The starting design is a 69-residue minibinder that lays two strands and a helix against an antibiotic biosynthesis monooxygenase from Pseudonocardiaceae.

Target sequence: MPHSFGQVQELLKATPCVALERMLLTVTDDKGGTAVVFVAWIEFADRAAAREFKRVEDIHGTGDITPLSGSLLQVRDVPFTALNYDSDLVDGVTVVIAEAENVAGGFTAEYLDDIAAVAVRTPRP

Starting binder: RRLDDPPRLTWALPGPYQRLRPDRGRVEPFPPAALARVLQAFAELFAERYGLEARFDPRTGSWIVGEPQ

Co-folded model of the target and the binder:
């Protein structure tokens, strides 16, 4: 699965997802600070597969789904570190993840956490 | 409110979207209407979390989160 790496990639090779949707967006505050937000929805054939994927994905350092490039948003690519991360299991079989990262200045870790927590609750496109 | 100086304006701009269906091996087209709906939902959820107001700014094409008018 070329859209993932690490232990997450190995898990997806063994238990392929039914669908993978990835999205990138930006958030800008009134002081010119910019964060990028990566959201992915990973749908599985059954709940057990989804729960196992979420368990592995939630462990820091196991790998990740590869974010989309920010070039279309005219922002530099930034490394996503999963420090400001959230996830959920929706519709019984879909794992949603969200990560937020500073591009330009100013967002505190607490604020990036809040952005990820909100992003993980957005509806699937 | 938990943020000491939350931004009064939060702009969310749609980015690239990609859908992969492994059984078809293809990437589907960028769906602008779906992204608009996602941005609206994001702005409304963020505003609700902080007791703020979300409004659409047609001049910039962005959602703004800030103090109620």
């Amino acid at each position: 699965m070329p859209h993932s790496f690490g232990q997450v990639q190995e898990l997806l090779k063994a238990t392929p997802c039914v669908a993978l949707e990835r999205m990138l967006l930006t958030v800008t505050d009134d002081k010119g600070g910019t964060a990028v937000v990566f959201v992915a929805w990973i749908e599985f054939a059954d709940r057990a597969a989804a729960r196992e994927f979420k368990r592995v994905e939630d462990i820091h350092g196991t790998g990740d789904i590869t974010p989309l490039s920010g070039s279309l948003l005219q922002v530099r690519d930034v490394p996503f570190t999963a420090l400001n991360y959230d996830s959920d299991l929706v519709d019984g079989v879909t794992v949603v993840i969200a990560e937020a990262e500073n591009v330009a200045g100013g967002f505190t870790a607490e604020y990036l956490d809040d952005i990820a927590a909100v992003a993980v609750r957005t509806p699937r496109p | 409110r938990r943020l000491d100086d939350p931004p009064r304006l939060t702009w969310a701009l749609p980015g690239p979207y990609q859908r992969l269906r492994p059984d078809r091996g293809r990437v589907e087209p960028f769906p602008p209407a779906a992204l608009a709906r996602v941005l609206q939902a994001f702005a409304e959820l963020f505003a609700e979390r902080y007791g703020l107001e979300a409004r659409f700014d047609p001049r910039t094409g962005s959602w703004i989160v800030g103090e109620p008018q």

The binder's strands and their connecting loop make backbone hydrogen bonds along the target strand from Leu20 to Thr28. Its helix covers a largely nonpolar surface that includes target Met23, Ile115, Val118 and Pro125, with binder Arg49 and Tyr50 reaching target Asp114. Nothing here is measured: the structures are predicted, and every outcome is computed from them.

## Candidate 1: Arg8Glu/Leu13Phe

Arg8Glu/Leu13Phe leaves computed binding about level, so the start remains the current lead. In the binder's opening loop, Glu8 gains a backbone hydrogen bond with target Asp30, which arginine only grazed. Binder positions 13 and 11, however, lose theirs with target Thr26 and Thr28. The gain and losses may cancel.

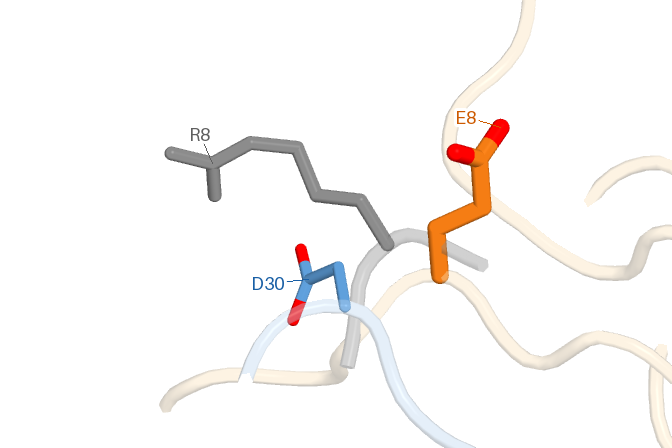
Arg8Glu beside target Asp30, with the old side chain gray, the new one orange and the target blue. Here and below, any dashes link polar atoms that lie close in one sampled model; only those that persist from model to model count as bonds in the text.

## Candidate 2: Pro14Leu/Tyr17Gln

Pro14Leu/Tyr17Gln is superior by the score and becomes the current lead. The loop proline hardly reached the target, whereas Leu14 lies against target Leu24, Leu25, Thr26 and Val36 and makes a backbone hydrogen bond with Leu24. Leucine offers both a larger nonpolar surface and the amide hydrogen that proline lacks. On the second strand, Gln17 trades tyrosine's contacts with target Glu21 and Pro125 for contact with Met23 and a hydrogen bond to the Leu24 backbone. This candidate alone cannot separate the two replacements.

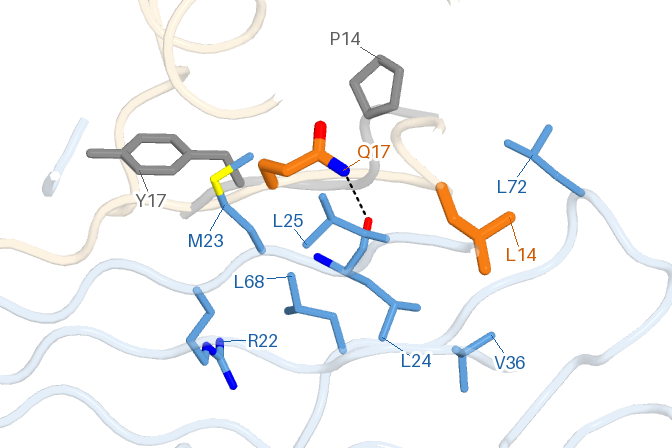
Pro14Leu/Tyr17Gln near target Met23, Leu24, Leu25 and Val36, with the old binder superposed on the new pose.

## Candidate 3: Leu14Val

With Leu14Val, computed binding hardly moves, and leucine stays. Valine no longer reaches target Val36 but retains the backbone bond and the contacts from Leu24 to Thr26, so a shorter aliphatic side chain seems sufficient.

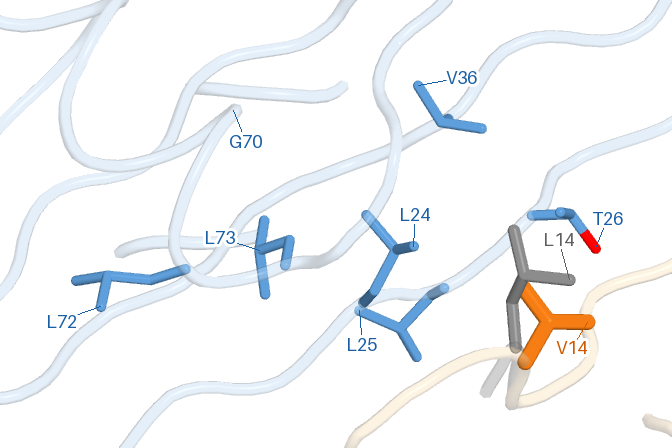
Leu14Val against target Leu24, Leu25, Thr26 and Val36.

## Candidate 4: Phe42Ala

Computed binding goes up with Phe42Ala, which is carried forward. From the binder helix, phenylalanine pressed against target Leu25, Val118 and Ala119; alanine only skims that surface. Meanwhile binder Trp11 reaches target Leu25, and binder Arg19 hydrogen-bonds to the backbone of target Pro125. The ring may have been too bulky to let the rest of the interface settle.

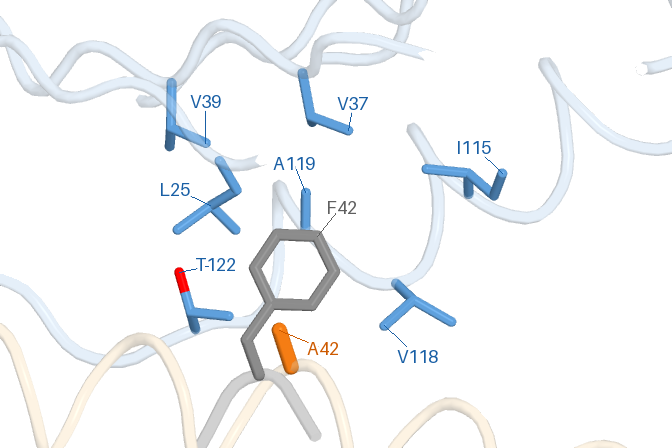
Phe42Ala facing target Leu25, Val118, Ala119 and Thr122.

## Candidate 5: Glu67Pro

Glu67Pro roughly ties with the current lead and is set aside. Neither residue holds a lasting target contact from this loop near the binder's C-terminus.

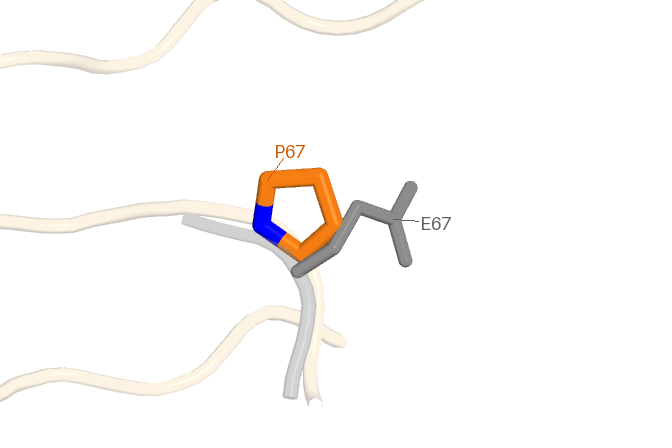
Glu67Pro, with no target residue near enough to draw.

## Candidate 6: Phe30Ile

The loop replacement Phe30Ile proves superior by the score and joins the current lead. Isoleucine keeps the ring's contacts with target Glu21 and Pro125 but drops Arg22, while binder Arg49 comes to rest against target Asp114. A more compact side chain may fit more easily, though the contacts offer no clear explanation.

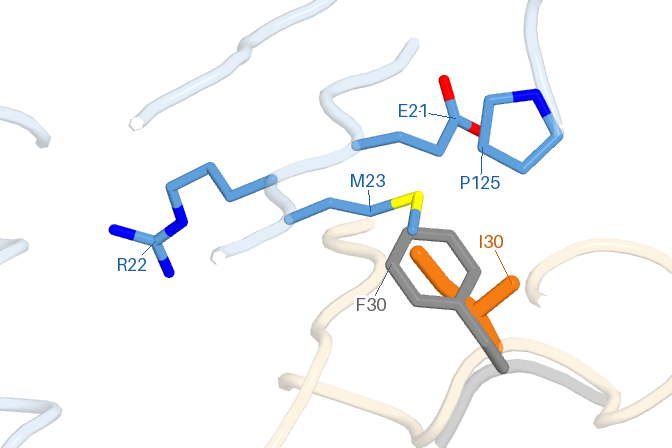
Phe30Ile beside target Glu21, Arg22, Met23 and Pro125.

## Candidate 7: Tyr50Met

Tyr50Met makes little difference to computed binding and is not kept. At this helix position, methionine still lies against target Tyr111 and Asp114 but loses the hydrogen bond to Asp114, suggesting that bond is dispensable.

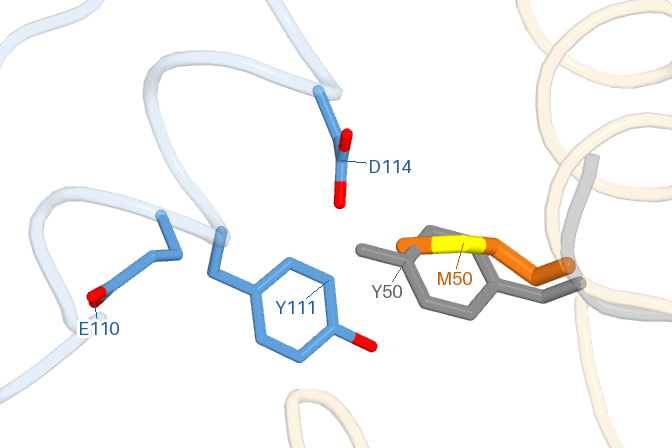
Tyr50Met near target Glu110, Tyr111 and Asp114.

## Candidate 8: Leu3Ile

By the score, Leu3Ile is about even, and the current lead stands. Both isomers give target Tyr111 a similar nonpolar partner in the binder's opening loop.

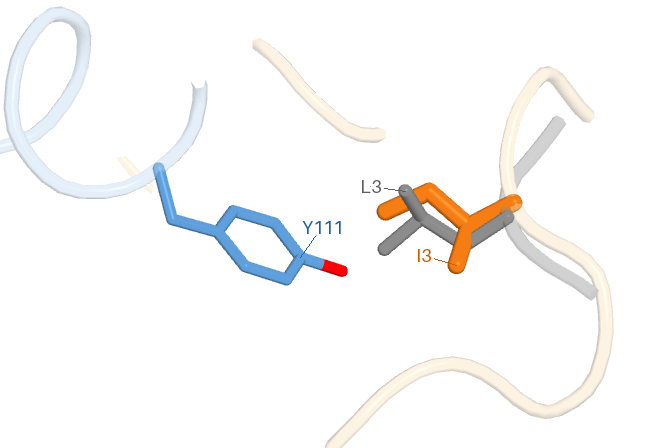
Leu3Ile next to target Tyr111.

## Candidate 9: Gln17Tyr

Gln17Tyr restores the starting residue, and computed binding holds steady, so glutamine stays. Tyrosine keeps the contact with target Met23 but neither touches Leu24 nor bonds to its backbone. This points to Pro14Leu as the likelier source of the gain in candidate 2, although the background has since changed.

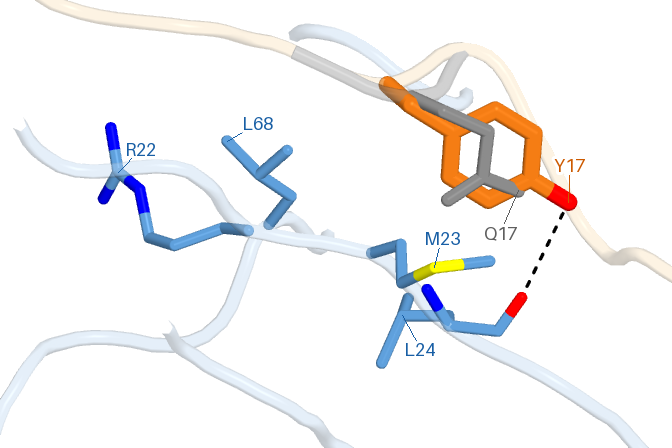
Gln17Tyr beside target Arg22, Met23 and Leu24.

## Candidate 10: Ala12His

Computed binding goes down with Ala12His, and alanine is retained. On the first strand, histidine preserves the backbone bond with target Thr26 and adds a hydrogen bond to Thr28. The contacts do not explain the decline; accommodating and desolvating the ring may cost more than the new bond returns.

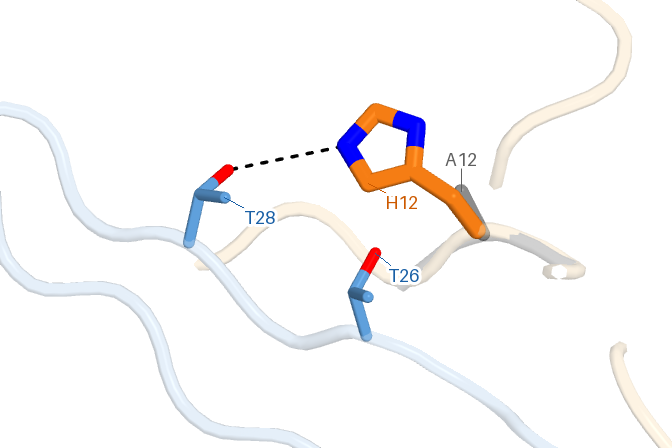
Ala12His opposite target Thr26 and Thr28.

## Candidate 11: Gln17Arg/Leu45Val

Gln17Arg/Leu45Val is far inferior by the score and is dropped. Arg17 touches target Met23 but lets go of Leu24. In the helix, Val45 keeps target Val118 but loses Arg121, and binder Phe46 loses target Ile115. Tyrosine at position 17 gave up Leu24 without penalty, which casts suspicion on the shortened side chain at 45, but arginine's charge could also be responsible.

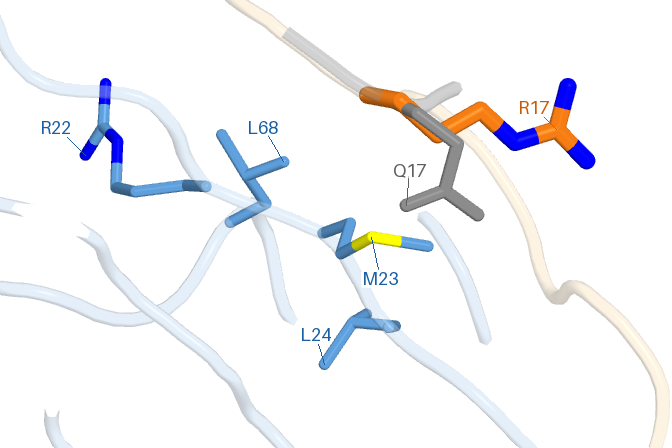
Gln17Arg near target Arg22, Met23, Leu24 and Leu68.

## Candidate 12: Ala42Phe

Ala42Phe restores the starting residue, and computed binding goes down sharply, so alanine stays. The ring touches much more of the target, including Val37, Ile115 and Ala119. Its binder neighbors lose out, however: Trp11, Val38 and Leu45 part from target Leu25, Thr122 and Val118, respectively. Together with candidate 4, this suggests that bulk here disturbs the surrounding fit.

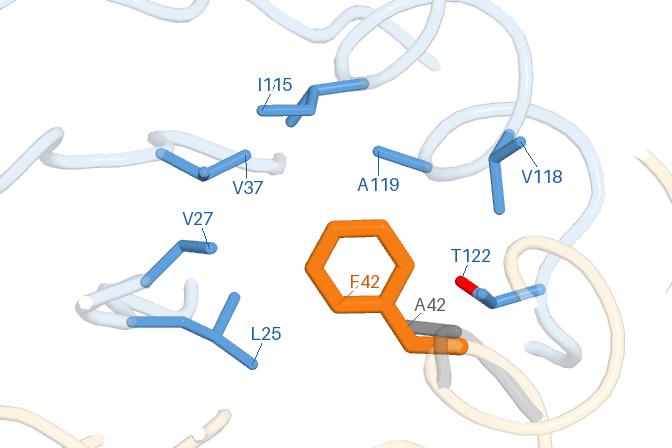
Ala42Phe among target Leu25, Val37, Ile115, Val118, Ala119 and Thr122.

## Candidate 13: Tyr50Thr

Tyr50Thr leaves computed binding essentially unchanged and is not adopted. Threonine loses tyrosine's hold on target Tyr111 and Asp114 altogether. New contacts from binder Phe46 to target Asp114 and from binder Arg49 to target Val118 may compensate.

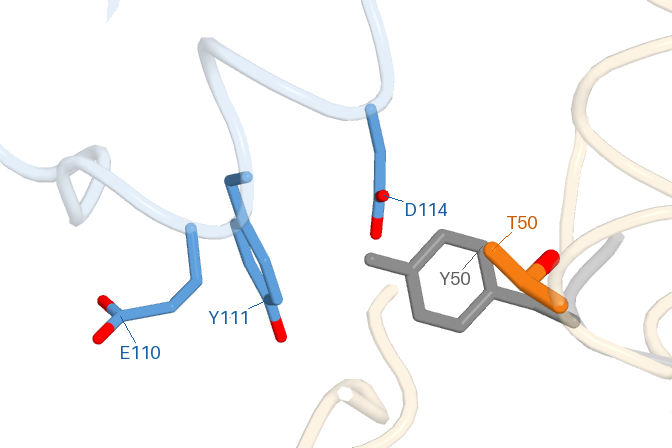
Tyr50Thr with target Glu110, Tyr111 and Asp114.

## Candidate 14: Ala12Asn

Ala12Asn scores on a par with the current lead, which stays as it is. The backbone bond with target Thr26 persists. Since polar asparagine is tolerated, histidine's penalty more plausibly reflects size or shape than polarity alone.

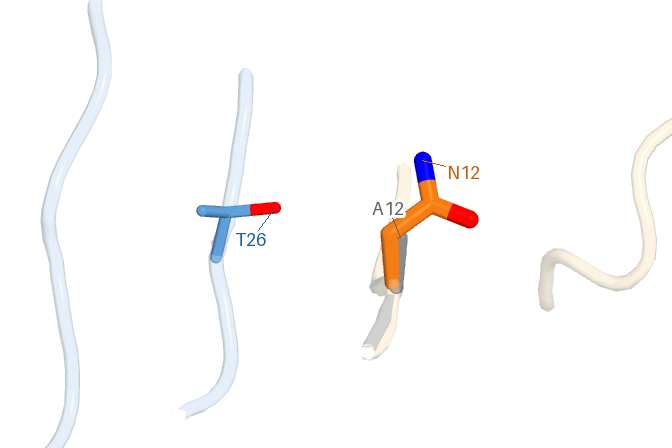
Ala12Asn opposite target Thr26.

## Candidate 15: Arg1Asn

Computed binding is much the same with Arg1Asn, and arginine remains. Its salt bridge with target Glu110 disappears, and asparagine finds no stable partner. An ion pair at a presumably mobile chain end may be worth little.

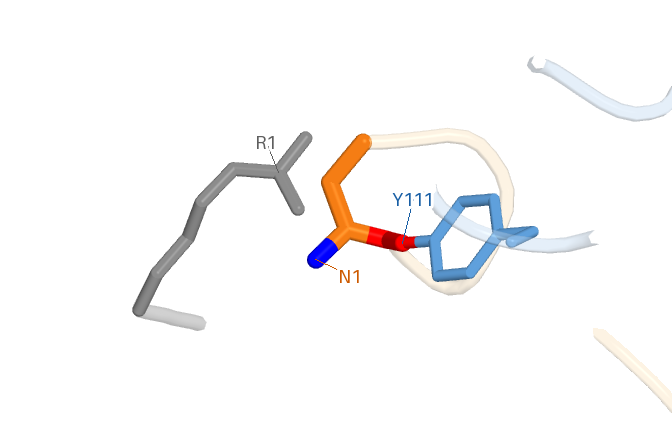
Arg1Asn and target Tyr111, with the old binder superposed on the new pose.

## Candidate 16: Pro22Phe

With Pro22Phe, computed binding goes up, giving a new current lead. In the loop after the second strand, proline touched target Cys17 and Val18. Phenylalanine also reaches target His3 and Ala19 and forms a backbone hydrogen bond with Val18. Farther away, binder Pro16 regains target Leu24, Leu68 and Leu73. Both the broader side chain and the extended backbone pairing plausibly help.

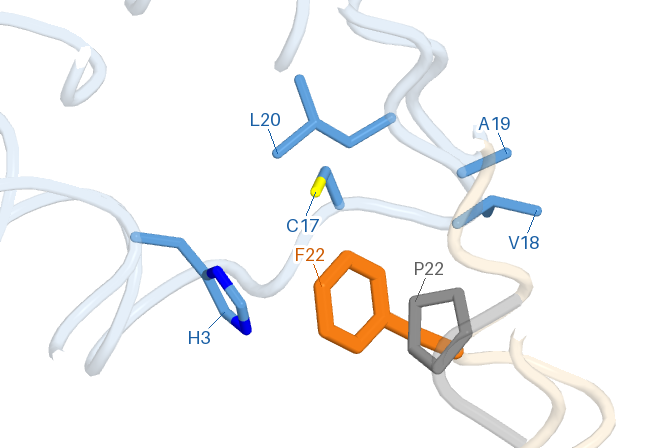
Pro22Phe against target His3, Cys17, Val18 and Ala19.

## The final design and what the target wants

Candidate 16 is the best overall and far superior to the start by the score. It carries Pro14Leu/Tyr17Gln/Pro22Phe/Phe30Ile/Phe42Ala, and its interface is predicted with confidence.

Final binder: RRLDDPPRLTWALLGPQQRLRFDRGRVEPIPPAALARVLQAAAELFAERYGLEARFDPRTGSWIVGEPQ

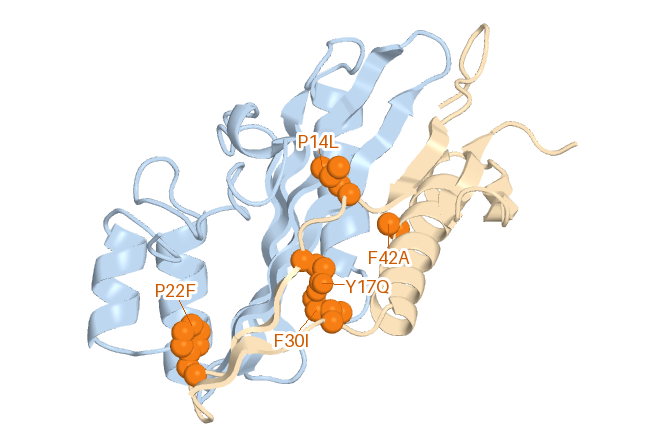
The final complex, with the target pale blue, the binder pale orange and side chains that differ from the start as orange spheres.

The predictions favor a binder that pairs its backbone along the target from Val18 to Asp30, with nonpolar residues in place of proline at binder positions 14 and 22: leucine or valine at the first, phenylalanine at the second. They prefer isoleucine to phenylalanine at position 30. On the helix, they favor a small residue at 42, flanked by hydrophobic Val38, Leu45 and Phe46, which cover the target around Ile115, Val118 and Thr122. Binder Trp11 and Pro16 add nonpolar contacts, and Arg19 and Arg49 form salt bridges with target Glu21 and Asp114, though these four positions are never varied.

Binder positions 1, 3, 50 and 67 tolerate the replacements tried, and 17 accepts glutamine or tyrosine. The predictions argue against phenylalanine at 42, histidine at 12, and the combination of arginine at 17 with valine at 45.